Interviewer: The target is the phage gp6-like head-tail connector protein from Aneurinibacillus: MVRLVIPPLAEPLSLEEAKMHLRVEYDDEDAMIQSLIRAAREYCENFQRRAYVSQVWELYLDTFPAQIELPRPPLLSVEAITYRDAKGEQHTLSPDAYIIDAATEPGRVFITSAPKIALFPASPVTIRFVAGYEPVITDGNTDYAAGVPDAVKQAMRLLIGHWYENREAVTIGQMPTAVPFSVEALLWQDRVF

The starting nanobody, numbered sequentially like the target, is: EVQLVESGGGLVQAGGSLRLFCAASGFAFSNGISAWLRQAPGKRREWVALIRINGATRYADSVKDRFTISRDNAKNTVSLQMNSLKPEDTAIYFCARLMGIGDLLWGQGTQVTVSS

Predicted complex (target, then binder):
């Protein structure tokens, strides 16, 4: 059971970058173009089963298994592993009690020393982790999209362009017929199954 | 009581080498992304190198092929080997760890001065 706890603070592609690709100079369509950016990102994230701009997820477990896979690679960090005892009191598992293996994706957590206490009956174990590509942070500036692969950004541009050119069909109740083959070609190499 | 402490800075002649170290308390470097940043006089702080959980590295173009970031999980340290140093590399070097989705935990910094 996994939940998005802190959504990304930015999109992989800015409104200005999208407008530049579309060759749109007016602001009248900004809200619609922003919706296309979100849709393109969601499509690509779901296609690859990844997170792009850094975001926080929580994984909930009933026990401490020996091995845990963390979805939505790449794994940026494991912030905490916590658990509730039989009385419902929360505790933090020591970093010495587990090992992170991210040599392959998805990243994995190996529990080496589980607490020897009774656990709360319902979803007592929580792993809080950060997923996505690393931002670039400097004094006064954060580029949240800096680590997102160029192939993803290009796939998003192509999707946005395709949907933008077909926007009248959507407005009158027609749906665009297909995702361009070039979009899937760009995304396939890093797709997680 | 989470803390990062940098060491290994100093004065070196151009073309020389230095190795910087960063030690952590209160967390494990192996659980997240660590980085080195630097701030030259009168400049904004800039990324130099980072190391991901899986050990993969990324470098700024200005230091590529001269600097090497590494992590020692047993000692819970991150280091930066700096070779072929140039006067332009003169800066305060900071160890950092990415926290959450956009925050950095910073050390105090260590001065590196490269004389010509």
């Amino acid at each position: 059971m996994v939940r998005l706890v802190i959504p990304p603070l930015a999109e992989p592609l800015s409104l200005e970058e999208a407008k530049m690709h579309l060759r749109v100079e007016y602001d009248d369509e900004d809200a619609m173009i922003q919706s296309l950016i979100r849709a393109a990102r969601e499509y690509c994230e779901n296609f690859q089963r990844r997170a792009y701009v850094s975001q926080v997820w929580e994984l909930y477990l009933d026990t401490f298994p020996a091995q845990i896979e963390l979805p939505r690679p790449p794994l940026l960090s494991v912030e905490a592993i916590t658990y509730r005892d039989a009385k419902g009191e929360q505790h933090t598992l020591s970093p010495d009690a587990y090992i992170i293996d991210a040599a392959t994706e998805p990243g994995r957590v190996f529990i080496t020393s589980a607490p020897k206490i009774a656990l709360f009956p319902a979803s007592p174990v929580t792993i809080r982790f950060v997923a996505g590509y690393e931002p670039v942070i400097t004094d006064g500036n954060t580029d949240y999209a800096a680590g997102v692969p160029d192939a993803v950004k290009q796939a998003m541009r192509l999707l946005i362009g395709h949907w933008y050119e077909n926007r009248e069909a959507v407005t009158i109740g027609q749906m665009p017929t297909a995702v361009p083959f070039s979009v899937e070609a760009l995304l396939w190499q890093d797709r997680v199954f | 009581e989470v803390q990062l402490v940098e060491s290994g800075g100093g004065l070196v002649q151009a073309g020389g080498s230095l190795r910087l170290f960063c030690a952590a308390s209160g967390f494990a470097f192996s659980n997240g992304i660590s980085a080195w940043l630097r701030q030259a006089p009168g400049k904004r702080r800039e990324w130099v190198a980072l190391i991901r959980i899986n050990g993969a590295t990324r470098y700024a173009d200005s230091v590529k092929d001269r600097f090497t970031i590494s992590r020692d999980n047993a000692k819970n340290t991150v280091s930066l080997q700096m070779n072929s140093l140039k006067p332009e590399d003169t800066a305060i070097y900071f160890c950092a760890r990415l926290m959450g989705i956009g925050d950095l935990l910073w050390g105090q910094g260590t001065q590196v001065t490269v004389s010509s």

All structures and binding changes here come from computational predictions, not measurements.

Interviewer: In the first step, do G32K and L104M weaken the binder's interaction with the target?

Designer: Yes, the predicted interaction weakens drastically. Originally, G32 in CDR1 grazes target L76 and S77, while L104 in CDR3 rests on target I137. The variant has no reliable placement. Lysine may be too long for the glycine's space, but either mutation could be responsible, and neither stays.

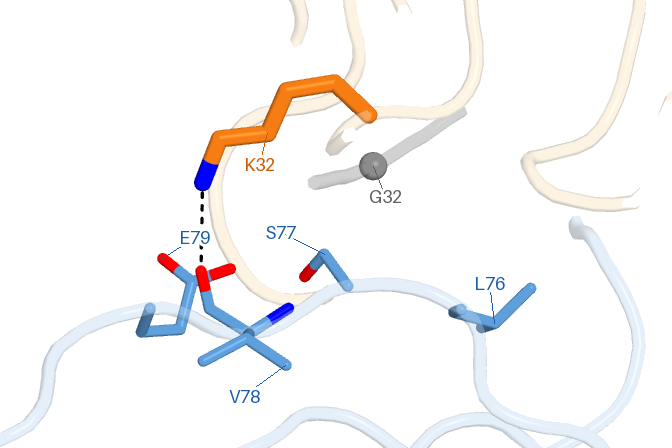
G32K near target L76, S77, V78 and E79, with the old side chain gray, the new one orange and target residues blue. Here and below, any dashes link polar atoms that lie close in one sampled model; the discussion ignores those that don't recur across predictions.

Interviewer: Is binding lower or higher after S30A and I101K?

Designer: Far lower in the prediction, so the start remains the baseline. S30 in CDR1 only brushes target I100, but I101 in CDR3 lies against target I6, L9, S54 and Q55. Putting a charge on that partly hydrophobic patch could be costly, although the variant's position is too uncertain to confirm it.

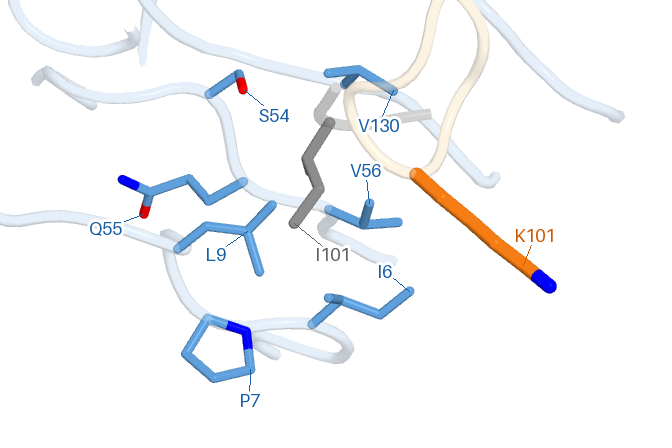
I101K with target I6, L9, S54, Q55 and V56.

Interviewer: How do I33F and N54L change binding?

Designer: They severely erode predicted binding and are dropped. I33 in CDR1 starts against target L76, and N54 in CDR2 against target A102. One replacement adds bulk and the other removes polarity, but without a dependable modelled complex I can't say which matters.

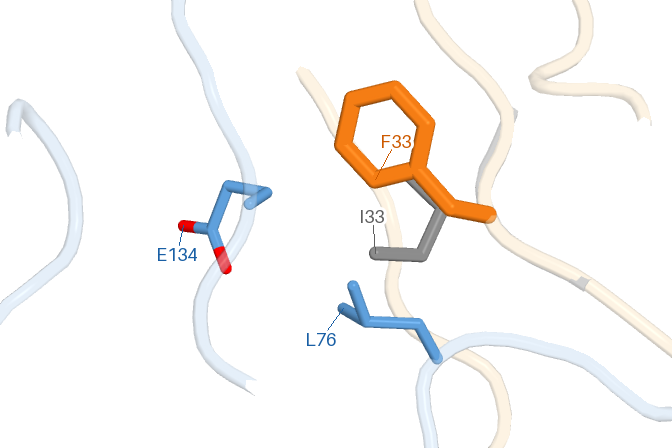
I33F laid onto the earlier design's pose, beside target L76 and E134.

Interviewer: Is binding enhanced by I33P with G102A?

Designer: Yes, predicted binding is enhanced, and this becomes the baseline. Proline keeps the contact with target L76. In CDR3, G102 skims target I137 and Y144, and alanine skims only Y144, while neighboring I101 gains target V56 and Y144. Both mutations restrict backbone motion, which may steady the loops, though their contributions can't be separated.

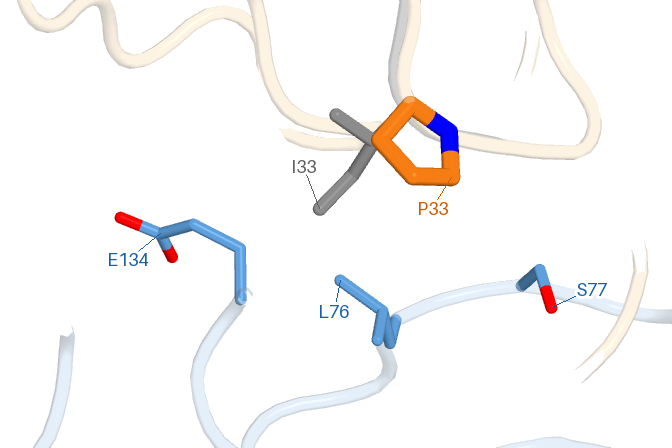
I33P beside target L76, S77 and E134.

Interviewer: Do P33L and R52N weaken the interaction?

Designer: No, the modelled interaction is essentially unaffected, and the baseline stands. Position 33 moves from target L76 to E134, and position 52 in CDR2 trades its salt bridge with E134 for a hydrogen bond. Some packing disappears elsewhere, perhaps offset as binder R97 pairs with target E79 and binder N54 hydrogen-bonds to the backbone of target A102 and A103.

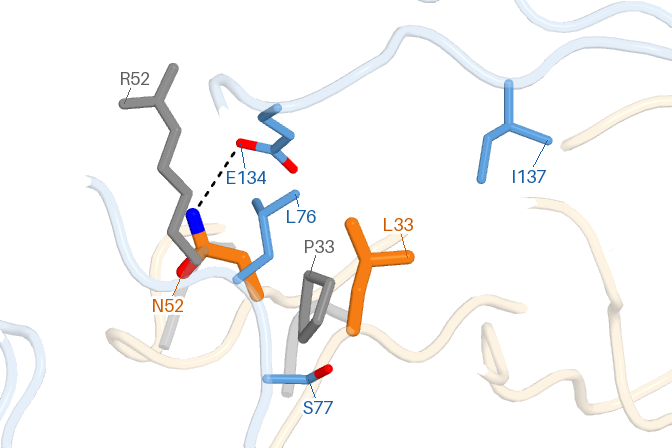
P33L and R52N with target L76, S77, E134 and I137.

Interviewer: Is binding lower or higher with N31H and N54S?

Designer: Higher, by the prediction, and both carry forward. Position 31 in CDR1 keeps its backbone hydrogen bond to target V78 and its contact with I100, and the histidine also reaches target P95 and Y98. Serine at 54 still meets target A102. The ring's broader contact could explain the gain, but the serine may contribute too.

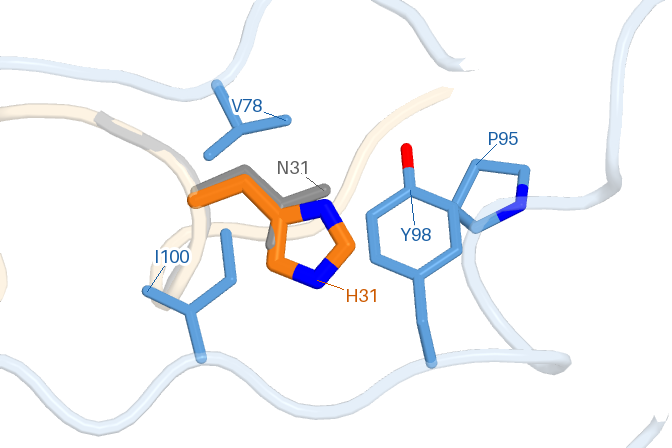
N31H among target V78, P95, Y98 and I100.

Interviewer: What do I101A and L104I do to binding?

Designer: They erode it in the model, so neither is kept. Alanine at 101 holds target S54 and Q55 but loses I6, V56 and Y144. Isoleucine at 104 still meets target I137. Elsewhere, binder R58 loses its salt bridge to target E134, and binder L98 leaves target P135, so the cost may be spread out.

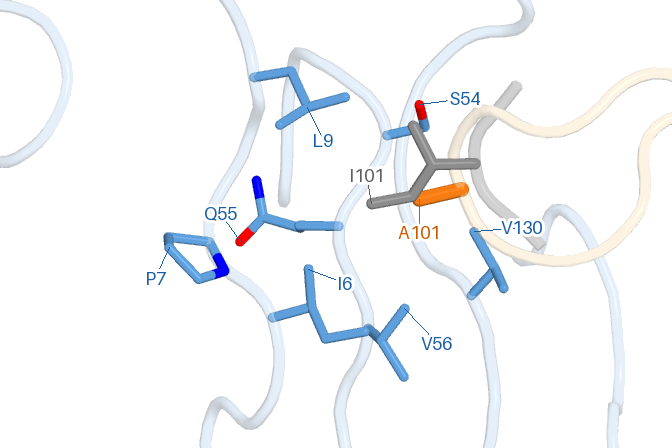
I101A with target I6, L9, S54, Q55 and V56.

Interviewer: Is binding enhanced when I101A comes with A56G?

Designer: No, predicted binding is essentially unaltered, and the baseline stays. Position 56 in CDR2 has no lasting target contact as either residue. Alanine at 101 keeps only target S54, through packing and a backbone hydrogen bond. The contacts don't explain why this costs so little, but it cautions against blaming the previous step on I101A alone.

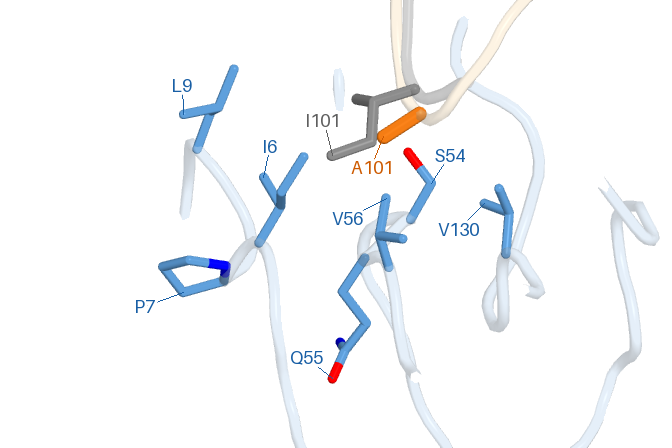
I101A facing target I6, S54, Q55 and V56.

Interviewer: Do S30V and L104M weaken the interaction?

Designer: Yes, the computed interaction weakens, and both are discarded. Valine at 30 loses serine's light touch on target I100. Methionine at 104 stays on target I137, but binder I101 slips from target V56 and Y144 toward L9. The complex holds together with L104M here, hinting that G32K was the greater problem in the first step.

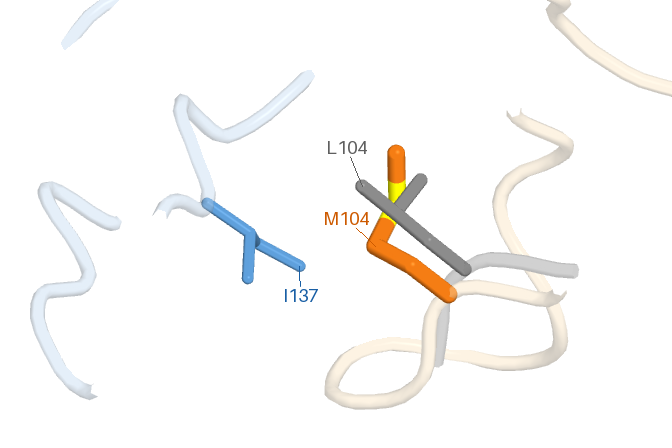
L104M beside target I137.

Interviewer: Is binding lower or higher after P33A and L98A?

Designer: It's predicted to be lower, so the baseline holds. Alanine at 33 only grazes target L76, and alanine at 98 in CDR3 gives up leucine's contact with target P135. Both seem too small to cover those nonpolar surfaces. Binder I101 also leaves target V56 and Y144, and R58 loses its salt bridge.

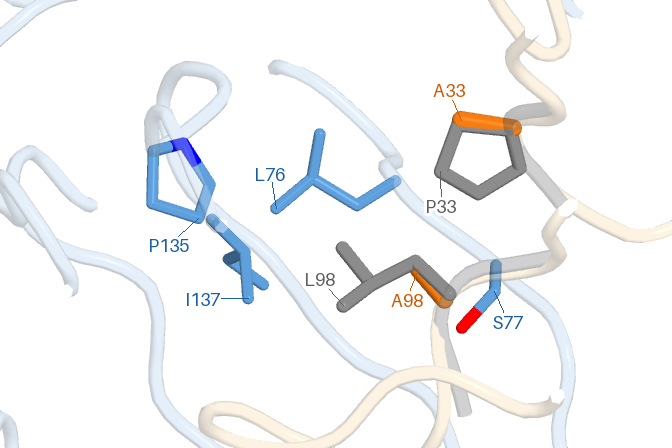
P33A and L98A with target L76, S77, P135 and I137.

Interviewer: How do R97N and I101H change binding?

Designer: They sharply erode predicted binding and aren't retained. In CDR3, asparagine at 97 loses arginine's faint contact with target E79. Histidine at 101 trades target Q55 and Y144 for L9 and a backbone hydrogen bond to E79, while binder G100 loses its own bond to E79. A polar ring may suit this patch poorly, or removing a positive charge near E79 may hurt.

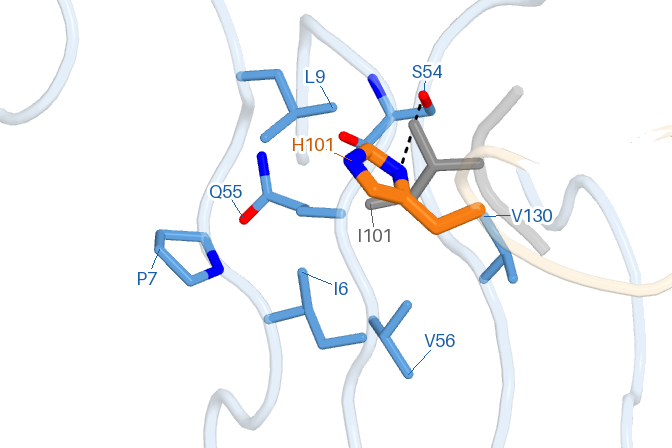
I101H among target I6, L9, S54, Q55 and V56.

Interviewer: Is binding enhanced by R58F and G100L?

Designer: No, it's diminished in the prediction, and the baseline is unchanged. Phenylalanine at 58 in CDR2 forfeits the salt bridge to target E134. Leucine at 100 in CDR3 presses against target E79, losing glycine's backbone hydrogen bond. A greasy side chain is probably a poor partner for that acid, and a new salt bridge from binder R97 to E79 evidently doesn't compensate.

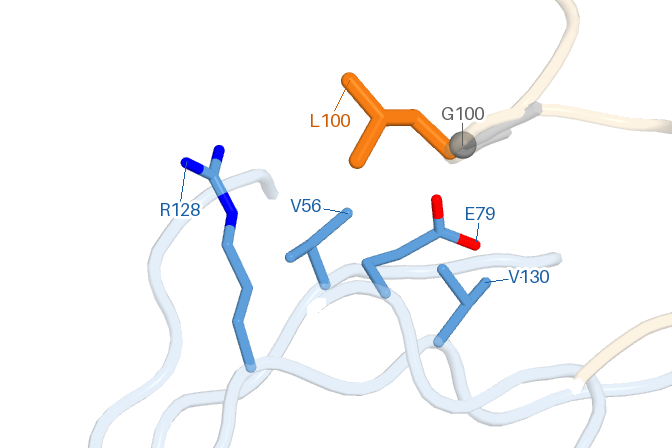
G100L near target V56, E79, R128 and V130.

Interviewer: Do G32Q and A102F weaken the interaction?

Designer: Yes, the modelled interaction weakens, so both are set aside. Glutamine at 32 settles against target S77, which glycine only brushes. Binder position 102, which rests on target Y144 as alanine, turns to L9 as phenylalanine, and binder L98 loses target P135. The added bulk may shift the loops.

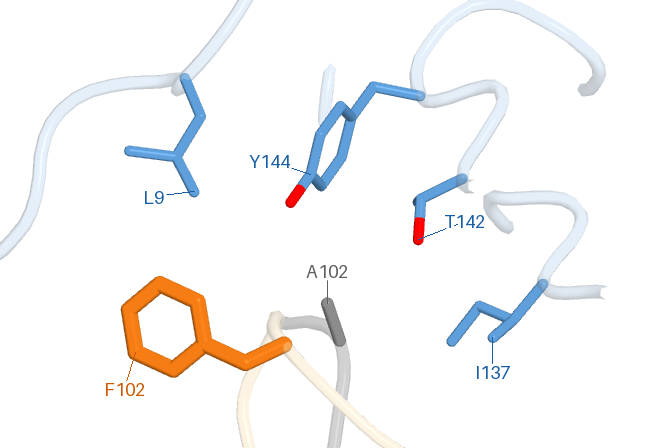
A102F with target L9, I137, T142 and Y144.

Interviewer: Is binding lower or higher when A102F is paired with M99R?

Designer: Lower, as predicted here, and the baseline remains. Arginine at 99 in CDR3 hardly reaches target E79, just like methionine, and forms no salt bridge. Phenylalanine again swaps target Y144 for L9, and binder I101 loses target V56 and Y144. The repeated decline suggests position 102 prefers something small, though A102F never appears alone.

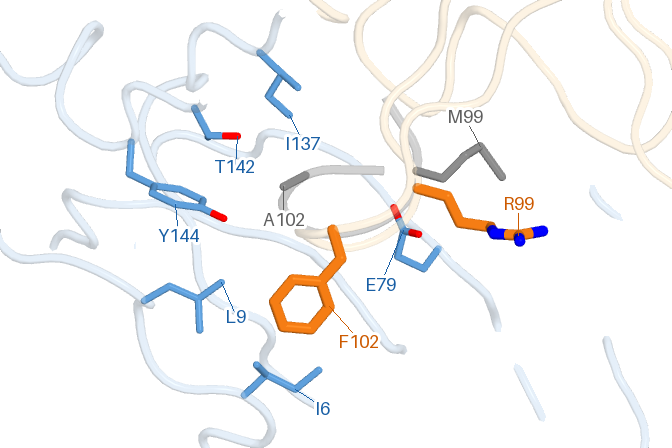
A102F and M99R with target I6, L9, E79, I137, T142 and Y144.

Interviewer: What do H31N and R58K do to binding?

Designer: They boost predicted binding, giving a new baseline. The restored asparagine keeps the backbone pairing with target V78 and adds hydrogen bonds to V78's backbone and to Y98. It leaves target P95, which binder A28 now covers. Lysine at 58 loses the salt bridge to target E134, so that bridge seems dispensable. The hydrogen bonds may explain the gain, but the starting asparagine lacks them, so they probably depend on the surrounding mutations.

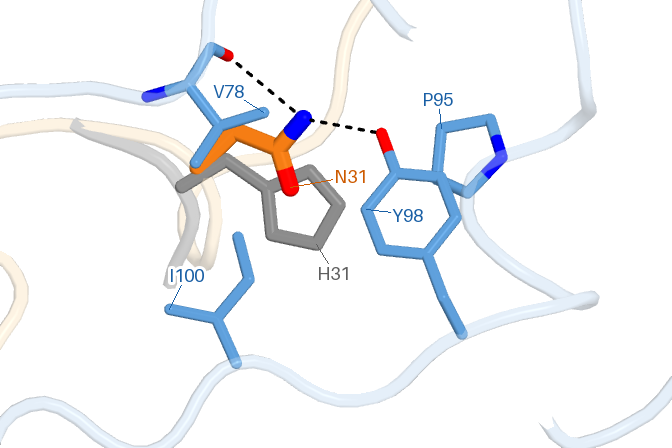
H31N among target V78, P95, Y98 and I100.

Interviewer: Which design comes out best overall?

Designer: This last one, carrying I33P, N54S, R58K and G102A. It has a confidently modelled interface and is predicted to bind far better than the start: EVQLVESGGGLVQAGGSLRLFCAASGFAFSNGPSAWLRQAPGKRREWVALIRISGATKYADSVKDRFTISRDNAKNTVSLQMNSLKPEDTAIYFCARLMGIADLLWGQGTQVTVSS

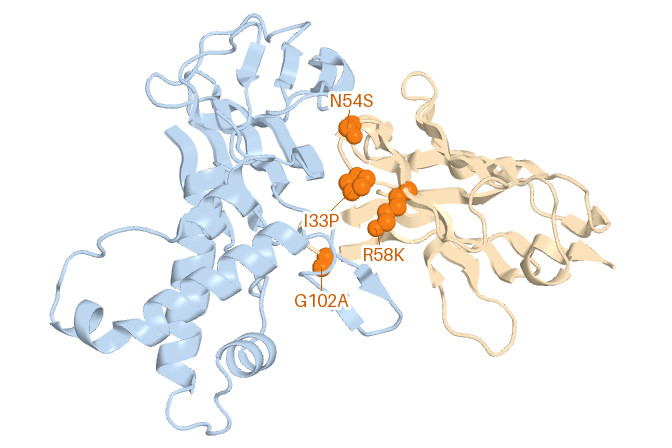
The final complex, with the target pale blue, the binder pale orange and side chains that differ from the start as orange spheres.

Interviewer: What does this target want from a binder?

Designer: The predictions favor backbone hydrogen bonds to the target's V78 and E79 strand, made by binder N31 and G100, with nonpolar packing nearby. Position 31 works with asparagine reaching target Y98, or histidine spreading onto P95. Binder P33, I53 and L98 cover target L76, with I53 extending to I100 and L98 to P135.

In CDR3, the predictions favor isoleucine at 101 against target I6, V56 and Y144, though alanine can be tolerated. A small residue suits 102, and leucine suits 104 against target I137. Binder R52 supplies a salt bridge to target E134, and framework R45 a backbone hydrogen bond to target D139.

They disfavor designs with long side chains at 32, phenylalanine at 33 or 102, leucine at 100, lysine or histidine at 101, or alanines at both 33 and 98. Because the mutations come in pairs, each of these preferences remains an inference.